The starting design was a small helical binder that lay against a protein-disulfide reductase from Rotaria sordida, with its third helix supplying most of the interface. All the structures and outcomes here were computed, so any statement about binding is a prediction with no affinity measurement behind it.

Target sequence: MVMKWSDLLGESLIEVNARRDSNIYRYAPISELDNKVVAIYFAAHWCVPSQNLTPELSTCYTEVQSELQDRFEIVFVSLDEDEKSFNEYFQTMPWKAIPFSDRDRQKNLYEKFKLEGIPTLVVLSADGVLLNPDGCDDIDNKGSDAIRSWSK

Starting binder sequence: RIEEAAEILIRLFEAMGLPRGDAEQWAAALDKPKQQRSLLFYLRRKARRADENGDEIYRLIRELEDAFDAQ

This is the structural model for those sequences.
């Protein structure tokens, strides 16, 4: 059985647009996750523990990009209640996200992985196999080495 | 009381080796129910990894939860 990222995460994702044209976001085709370990990051701007984790996770992610950009990606799934909060928070993140408009997908993912709270970092192999149901402690304890470990 | 919960949170952060300044930031949101639930989830996850001060940490988490329930 072959799991497709599109079934789980949709056909396109967004990321903060480095070029300042008519949109703040670049739409990235789901194929950019091909052959990558994916960490699904459930978080929200209103959540203080999420706000404290995001800068640390961003540092770790940035440190490994030259090494792991072809093998690892983070996808933010927002539990924010309005798009303004989502936009303010996501613009601080260097990775991809589920578009805020896809509220059904956020709810389905939260339920699928049986989350009990946020922040939570669900780590899946390139084939969609659950590697770690919550990688937040790994980041706290190992920093960038957590990402290297998941991506081996 | 909110002030009591803030004091408990500062003690928790010190016992867990977490930055005290973060505890003060979090204390400002202690009266919001979803912040309380998120905080308890975070603290319980941290407590499972604490090899030191475990008895004190679990006691303080219960005191914090009780303080939230009493408001």
């Amino acid at each position: 059985m072959v799991m497709k990222w599109s079934d789980l995460l949709g056909e396109s994702l967004i990321e903060v647009n480095a070029r300042r044209d008519s949109n703040i976001y670049r739409y990235a085709p789901i194929s950019e996750l091909d052959n990558k370990v994916v960490a699904i990051y459930f978080a929200a701007h209103w959540c203080v523990p999420s706000q404290n984790l995001t800068p640390e996770l961003s540092t770790c992610y940035t440190e490994v990009q030259s090494e792991l950009q072809d093998r690892f990606e983070i996808v933010f799934v927002s539990l924010d209640e309005d798009e303004k909060s989502f936009n303010e928070y996501f613009q601080t993140m260097p990775w991809k996200a589920i578009p805020f408009s896809d509220r059904d997908r956020q709810k389905n993912l939260y339920e699928k992985f049986k989350l009990e709270g946020i922040p939570t970092l669900v780590v899946l192999s390139a084939d969609g196999v659950l590697l770690n149901p919550d990688g937040c402690d790994d980041i706290d304890n190992k920093g960038s080495d957590a990402i290297r470990s998941w991506s081996k | 009381r909110i002030e009591e919960a803030a004091e408990i949170l500062i003690r928790l952060f010190e016992a867990m080796g977490l930055p005290r300044g973060d505890a003060e930031q979090w204390a400002a949101a202690l009266d919001k129910p979803k912040q309380q639930r998120s905080l308890l989830f975070y603290l319980r996850r941290k407590a499972r990894r604490a090899d030191e001060n475990g008895d004190e940490i679990y006691r303080l988490i219960r005191e914090l939860e009780d303080a939230f329930d009493a408001q």

At one end of helix 3, the binder's Lys34 and Gln35 rested against the target's Trp46, with Lys34 also pairing with Glu81 and Gln35 hydrogen bonding to the Trp46 backbone. In the middle, binder Ser38 bonded to the backbone of target Ile118, Phe41 covered the target loop from Glu116 to Ile118, and Tyr42 leaned on target Pro49. Farther along, the binder's Arg45, Lys46 and Arg49 formed salt bridges with the target's Asp134, Asp140 and Asp137, respectively. From helix 2, binder Trp26 sat against the target's Val48, Pro49 and Asn52.

Every change below is in the binder, and each trial was compared with the parent sequence, meaning the best design up to that point.

Trial 1 combined K34R, Y42R, R45L and R49S, and the calculation disfavored it. The variant could not be placed reliably on the target, so only the old contacts offer clues. Arg45 had bonded to the backbone of target Pro119 as well as pairing with Asp134, and Arg49 had paired with Asp137. Leucine and serine cannot form those salt bridges, and Y42R also took away the ring beside target Pro49. Lost charge pairing is a plausible cause, though the changes cannot be judged separately.

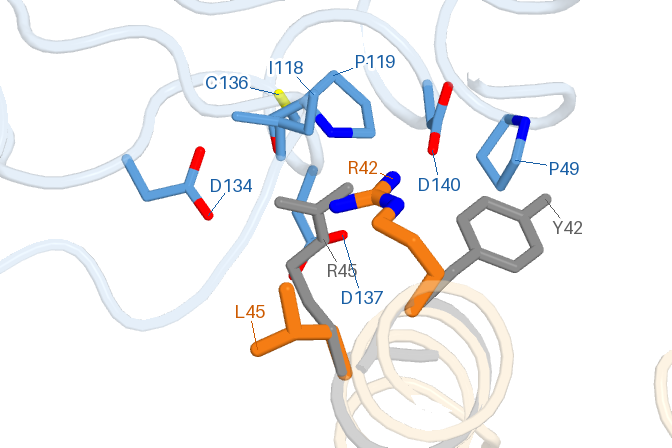
R45L and Y42R laid onto the parent's pose near target Pro49, Asp134 and Asp137, with old side chains gray, new ones orange and target residues blue. The close-ups each come from a single predicted structure, whose polar contacts are dashed; the discussion ignores those that don't recur across predictions.

Trial 2 made F41M alone, and predicted affinity was lower. Phe41 had spread its ring across the target's Glu116, Gly117 and Ile118, and with methionine there was no dependable model of the complex. A narrow, flexible side chain may have covered that loop less well in this sequence.

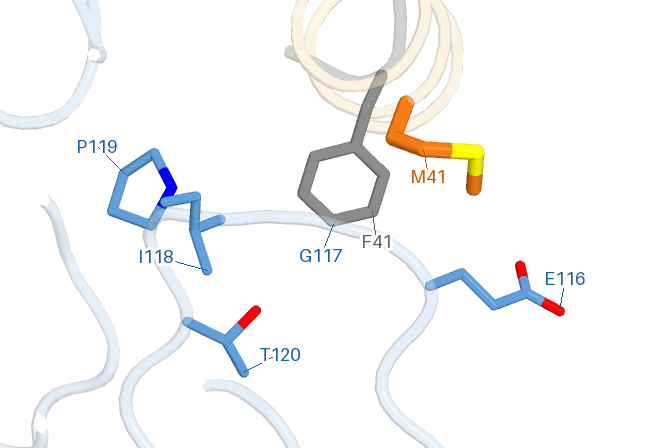
F41M beside the target stretch from Glu116 to Thr120.

Trial 3 paired F41M with R49A and gave a predicted loss. Along with the ring, this removed the arginine that had lain against target Asp137 and paired with its charge. The binding position was again uncertain. Since F41M had already lost ground by itself, the result says little about Arg49, and the starting design remained the parent sequence.

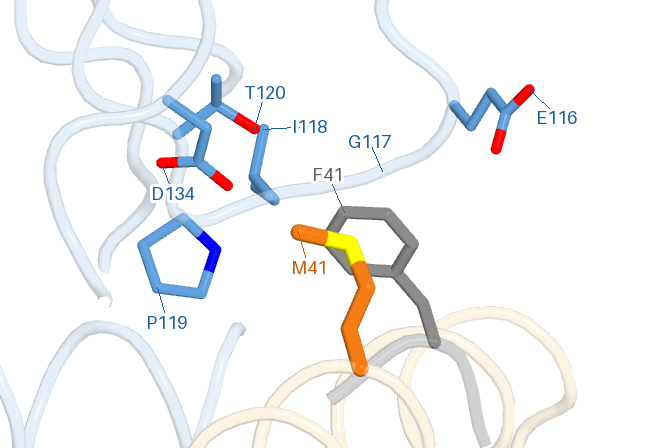
F41M with target residues Glu116 to Thr120 and Asp134.

Trial 4 brought together W26F, K34R, Q35N and F41M, and the calculation favored it. The smaller Phe26 still covered the target's Val48, Pro49 and Asn52, and Arg34 kept both the contact with Trp46 and the salt bridge to Glu81. Asn35, shorter than glutamine by one methylene, no longer rested on target Trp46 but hydrogen bonded to the backbone of both Trp46 and Val48. Met41 lay against target Gly117 and Ile118.

Contacts shifted elsewhere too. Binder Asp22 gained a hydrogen bond to target Asn52, Ala29 met Val48, and Arg37 bonded to the Glu116 backbone. Binder Arg45 let go of Pro119 and Asp134, and Arg49 stopped resting on Asp137. The smaller side chains may have let the helices settle differently, but no single change can take the credit. F41M, disfavored alone, was at least tolerated in this company. All four changes were carried forward.

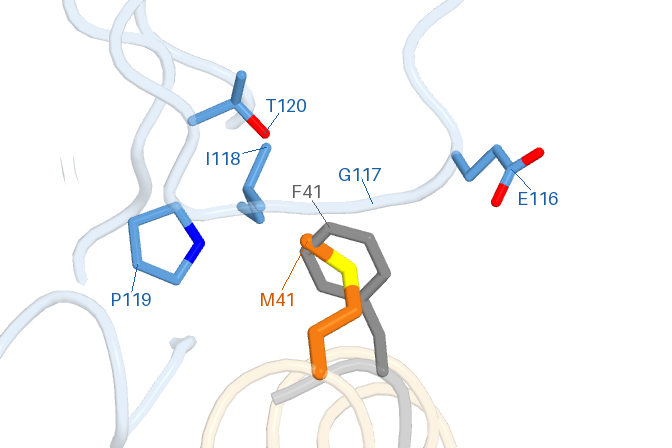
F41M next to the target's Glu116, Gly117, Ile118, Pro119 and Thr120.

Trial 5, Q25T, left predicted affinity about the same. Gln25 on helix 2 had lain against target Val48, which the shorter threonine only grazed, and a hydrogen bond from binder Arg49 to target Asn141 also disappeared. Neither contact seems to have been critical. The parent sequence kept its glutamine.

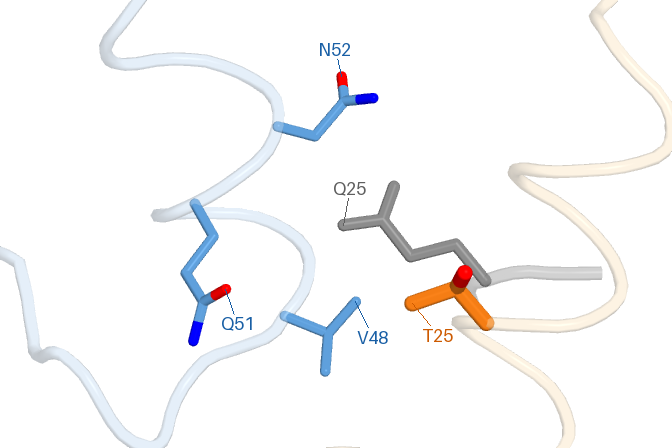
Q25T near target Val48, Gln51 and Asn52.

Trial 6, F26Y, produced a large predicted loss. Phe26 had fitted against the target's Val48, Pro49 and Asn52, and the tyrosine variant had no reliable placement. The two residues differ only by a hydroxyl. Bulk alone is an unlikely explanation, since the larger tryptophan had sat here in the starting design. More probably, a polar group at the tip of the ring clashed or was buried without a hydrogen bonding partner.

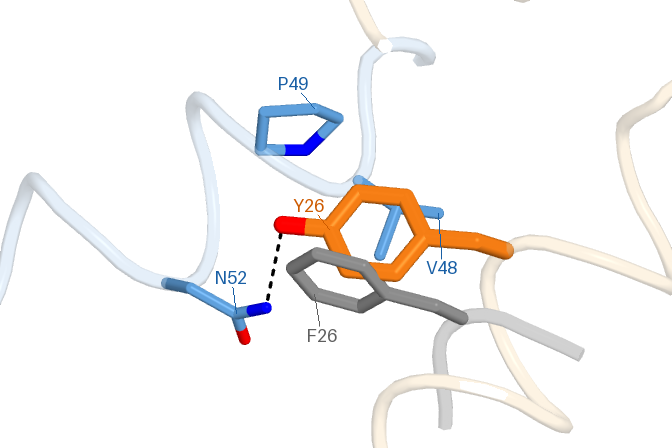
F26Y facing target Val48, Pro49 and Asn52.

Trial 7 tested N35V, which was strongly disfavored by the calculation. The Asn35 amide had bonded to the target backbone at Trp46 and Val48. Valine has no polar side-chain atoms to do that, and its branched shape is also a modest fit for a helix. No trustworthy complex emerged. Both glutamine and asparagine had bonded to this backbone, which suggests that the position needs an amide or something like it.

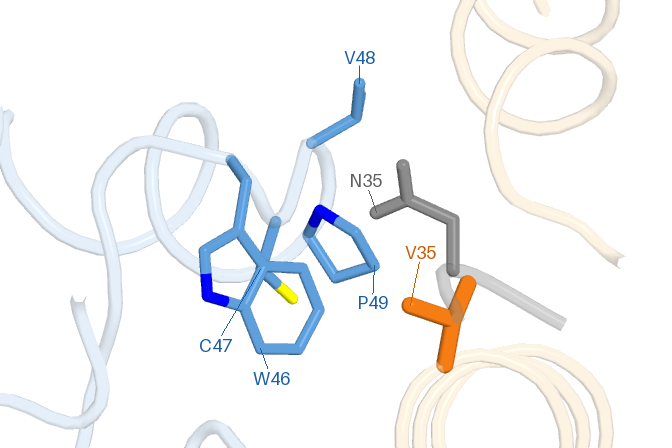
N35V beside target Trp46, Cys47, Val48 and Pro49.

Trial 8 combined R37Q, Y42Q, R45D and R48Y, and predicted affinity was far lower. In the parent sequence, Arg37 bonded to the backbone of target Glu116 and Tyr42 touched Pro49. Arg45 lay across the target's Cys136, Asp137 and Asp140, pairing with Asp140, while Arg48 paired with Asp137. The variant lost three positive charges and put an aspartate where it would face the target's own aspartates. Repulsion is a reasonable inference, although the binding position was unresolved and no change was tested alone.

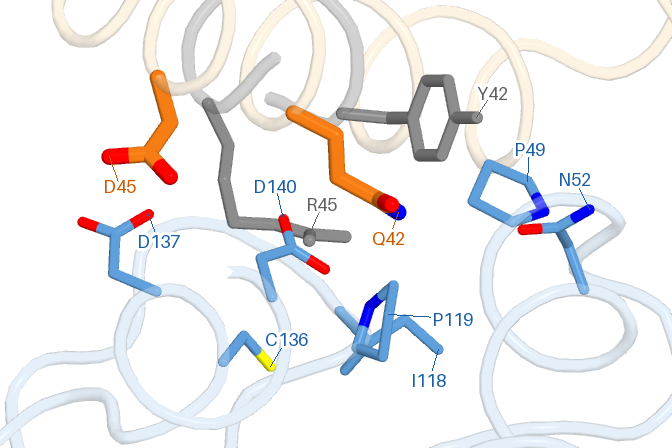
Y42Q and R45D overlaid on the parent's pose, with target Pro49, Asn52, Asp137 and Asp140 among the residues drawn.

Trial 9 made Q25M and R37M, with no clear predicted gain or loss. Met25 kept the contact with target Val48 and extended to Asn52. Met37 gave up the arginine's hydrogen bond to the Glu116 backbone and only brushed Glu116 and Gly117. The effects may have cancelled, or both may have been small. Neither change was kept, but the binder evidently could manage without Arg37 in this setting.

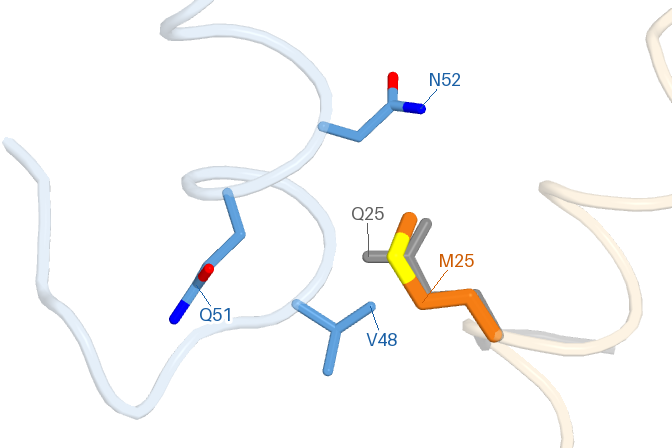
Q25M alongside target Val48, Gln51 and Asn52.

Trial 10, I2L with A67I, gave a predicted gain. Position 2 is in helix 1 and position 67 in helix 4, and neither had a lasting contact with the target before or after, so the interface does not explain the result. Leucine suits a helix better than isoleucine does, and a larger residue at 67 might improve the binder's internal packing, but both ideas are conjecture. The pair joined the parent sequence.

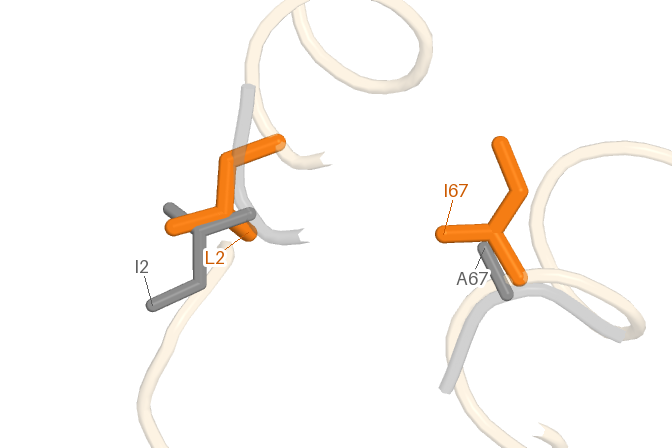
I2L and A67I, with no target residue near enough to be drawn.

Trial 11 made L39I, and predicted affinity was higher. Leu39, on helix 3, had only skimmed target Pro49, whereas Ile39 sat properly against it. The two side chains have the same size and similar hydrophobicity, so shape is the likely reason: branching nearer the backbone seems to have put carbon where the proline ring could meet it. This single change was carried forward.

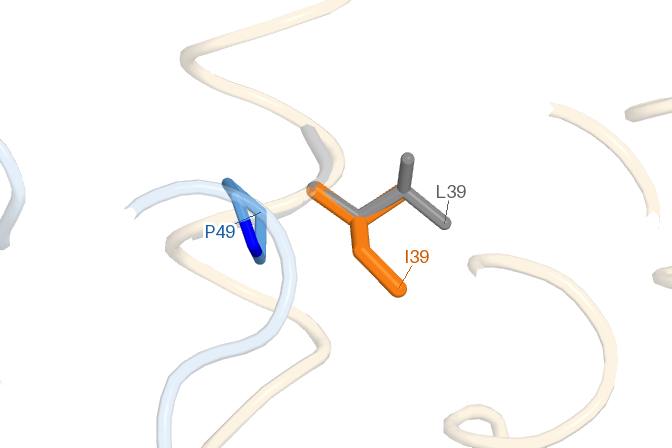
L39I next to target Pro49.

Trial 12 paired A6K with K32D and was favored by the calculation. Position 6, in helix 1, stayed clear of the target. Position 32, in the loop before helix 3, went from no regular contact to a light touch on target Trp46. Meanwhile, binder Lys46 stopped lying against target Asp140, though their salt bridge remained. These small shifts hardly account for the gain. Aspartate can stabilize the start of a helix, which might have helped, but it was not tested apart from Lys6. Both changes were kept.

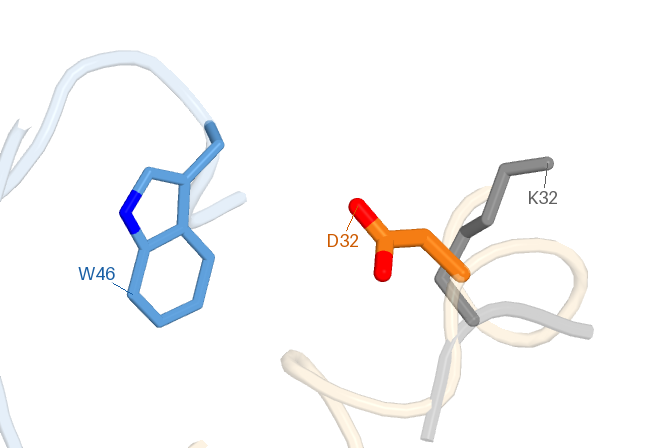
K32D near target Trp46.

Trial 13, Y58A, was neutral in the calculation. This helix 4 position had no sustained contact with the target as either tyrosine or alanine. Removing a whole aromatic ring to so little effect suggests that it was not needed to support the interface. The parent sequence stayed as it was.

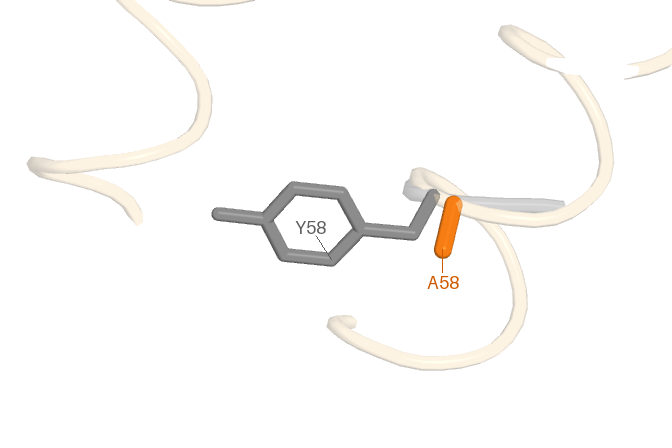
Y58A, with no target residue within drawing range.

Trial 14 tested A15L, and predicted affinity was essentially unchanged. Neither side chain at this helix 1 position engaged the target, so the added hydrophobic surface apparently had nothing useful to meet. The change was not kept.

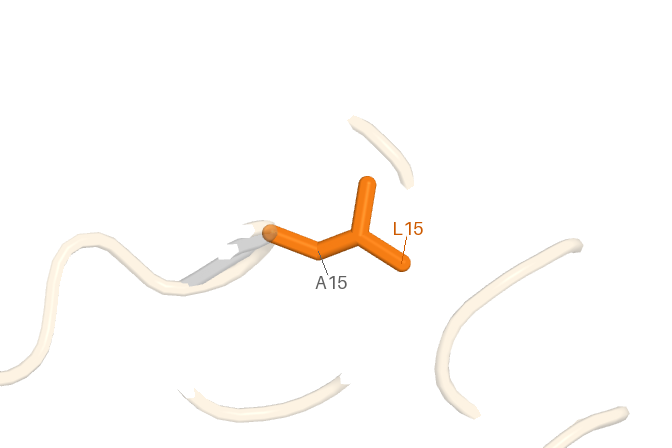
A15L, shown without target residues because none lies close enough.

Trial 15 combined R34Q, Y42E, R45L and K46E, for a large predicted loss. Arg34 had paired with target Glu81 while resting on Trp46, and both Arg45 and Lys46 had paired with target Asp140. Tyr42 by then made only glancing contact with target Pro49 and Asn52. The changes removed positive charge from both ends of helix 3 and added two glutamates facing an acidic partner. No reliable complex was obtained, and a charge mismatch is the likeliest reading of the set as a whole.

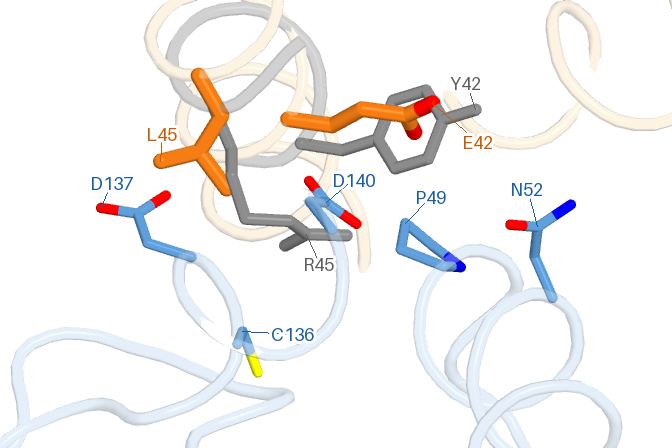
R45L and Y42E placed on the parent's pose near target Pro49, Asn52, Cys136, Asp137 and Asp140.

Trial 16 made Y42F and N53H, and predicted affinity held about level. Phe42 settled against target Pro49 more fully than the tyrosine had, while loop position 53 stayed off the target. The tyrosine hydroxyl therefore looked dispensable, but the closer contact brought no evident benefit in this pair. Neither change was carried forward.

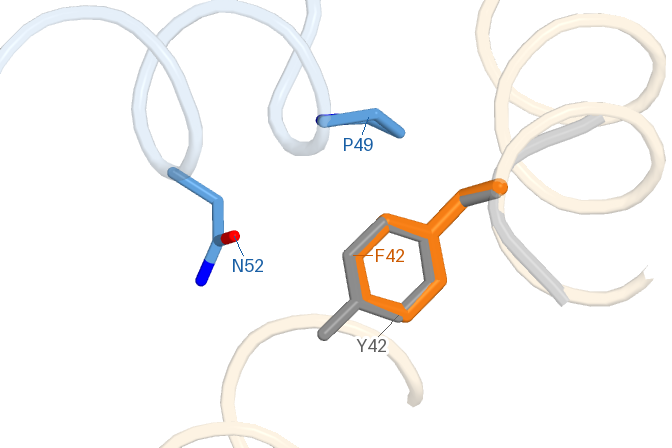
Y42F beside target Pro49 and Asn52.

The best design overall was the one from trial 12, carrying I2L, A6K, W26F, K32D, K34R, Q35N, L39I, F41M and A67I. The calculation strongly favored it over the starting design and modelled its interface with confidence.

Final binder sequence: RLEEAKEILIRLFEAMGLPRGDAEQFAAALDDPRNQRSILMYLRRKARRADENGDEIYRLIRELEDIFDAQ

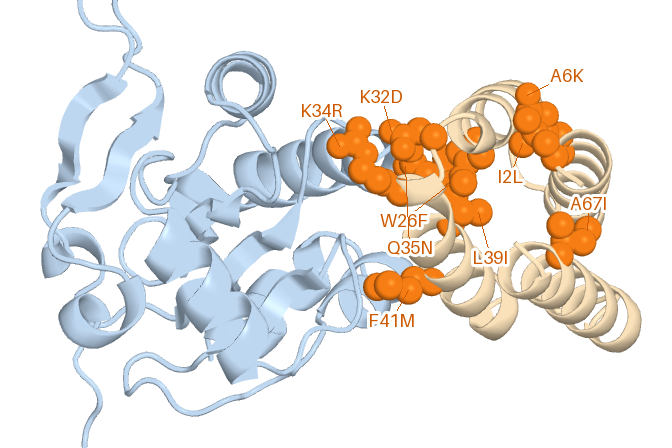
The whole final complex, with the target pale blue, the binder pale orange and side chains that differ from the start as orange spheres.

Against this target, the predictions favor a close nonpolar fit around its Val48 and Pro49, supplied by the binder's Phe26, Ala29 and Ile39. They also favor polar side chains that reach the target backbone, above all an amide at binder position 35 for Trp46 and Val48, with Ser38 bonding to Ile118. Position 41 covered target Gly117 and Ile118 with a hydrophobic side chain, though methionine was favored only alongside other changes. Binder positions 25 and 37 appeared more forgiving, and 42 accepted either tyrosine or phenylalanine.

The predictions also favor positive charge along helix 3, with Arg34 facing target Glu81, and Arg45, Lys46 and Arg48 facing Asp137 and Asp140. That evidence comes from grouped changes, so it supports the overall pattern more than any one salt bridge. The things to avoid are a hydroxyl on the ring at 26, a nonpolar residue such as valine at 35, and stripping or reversing several of the positive charges that face the target's acidic surface.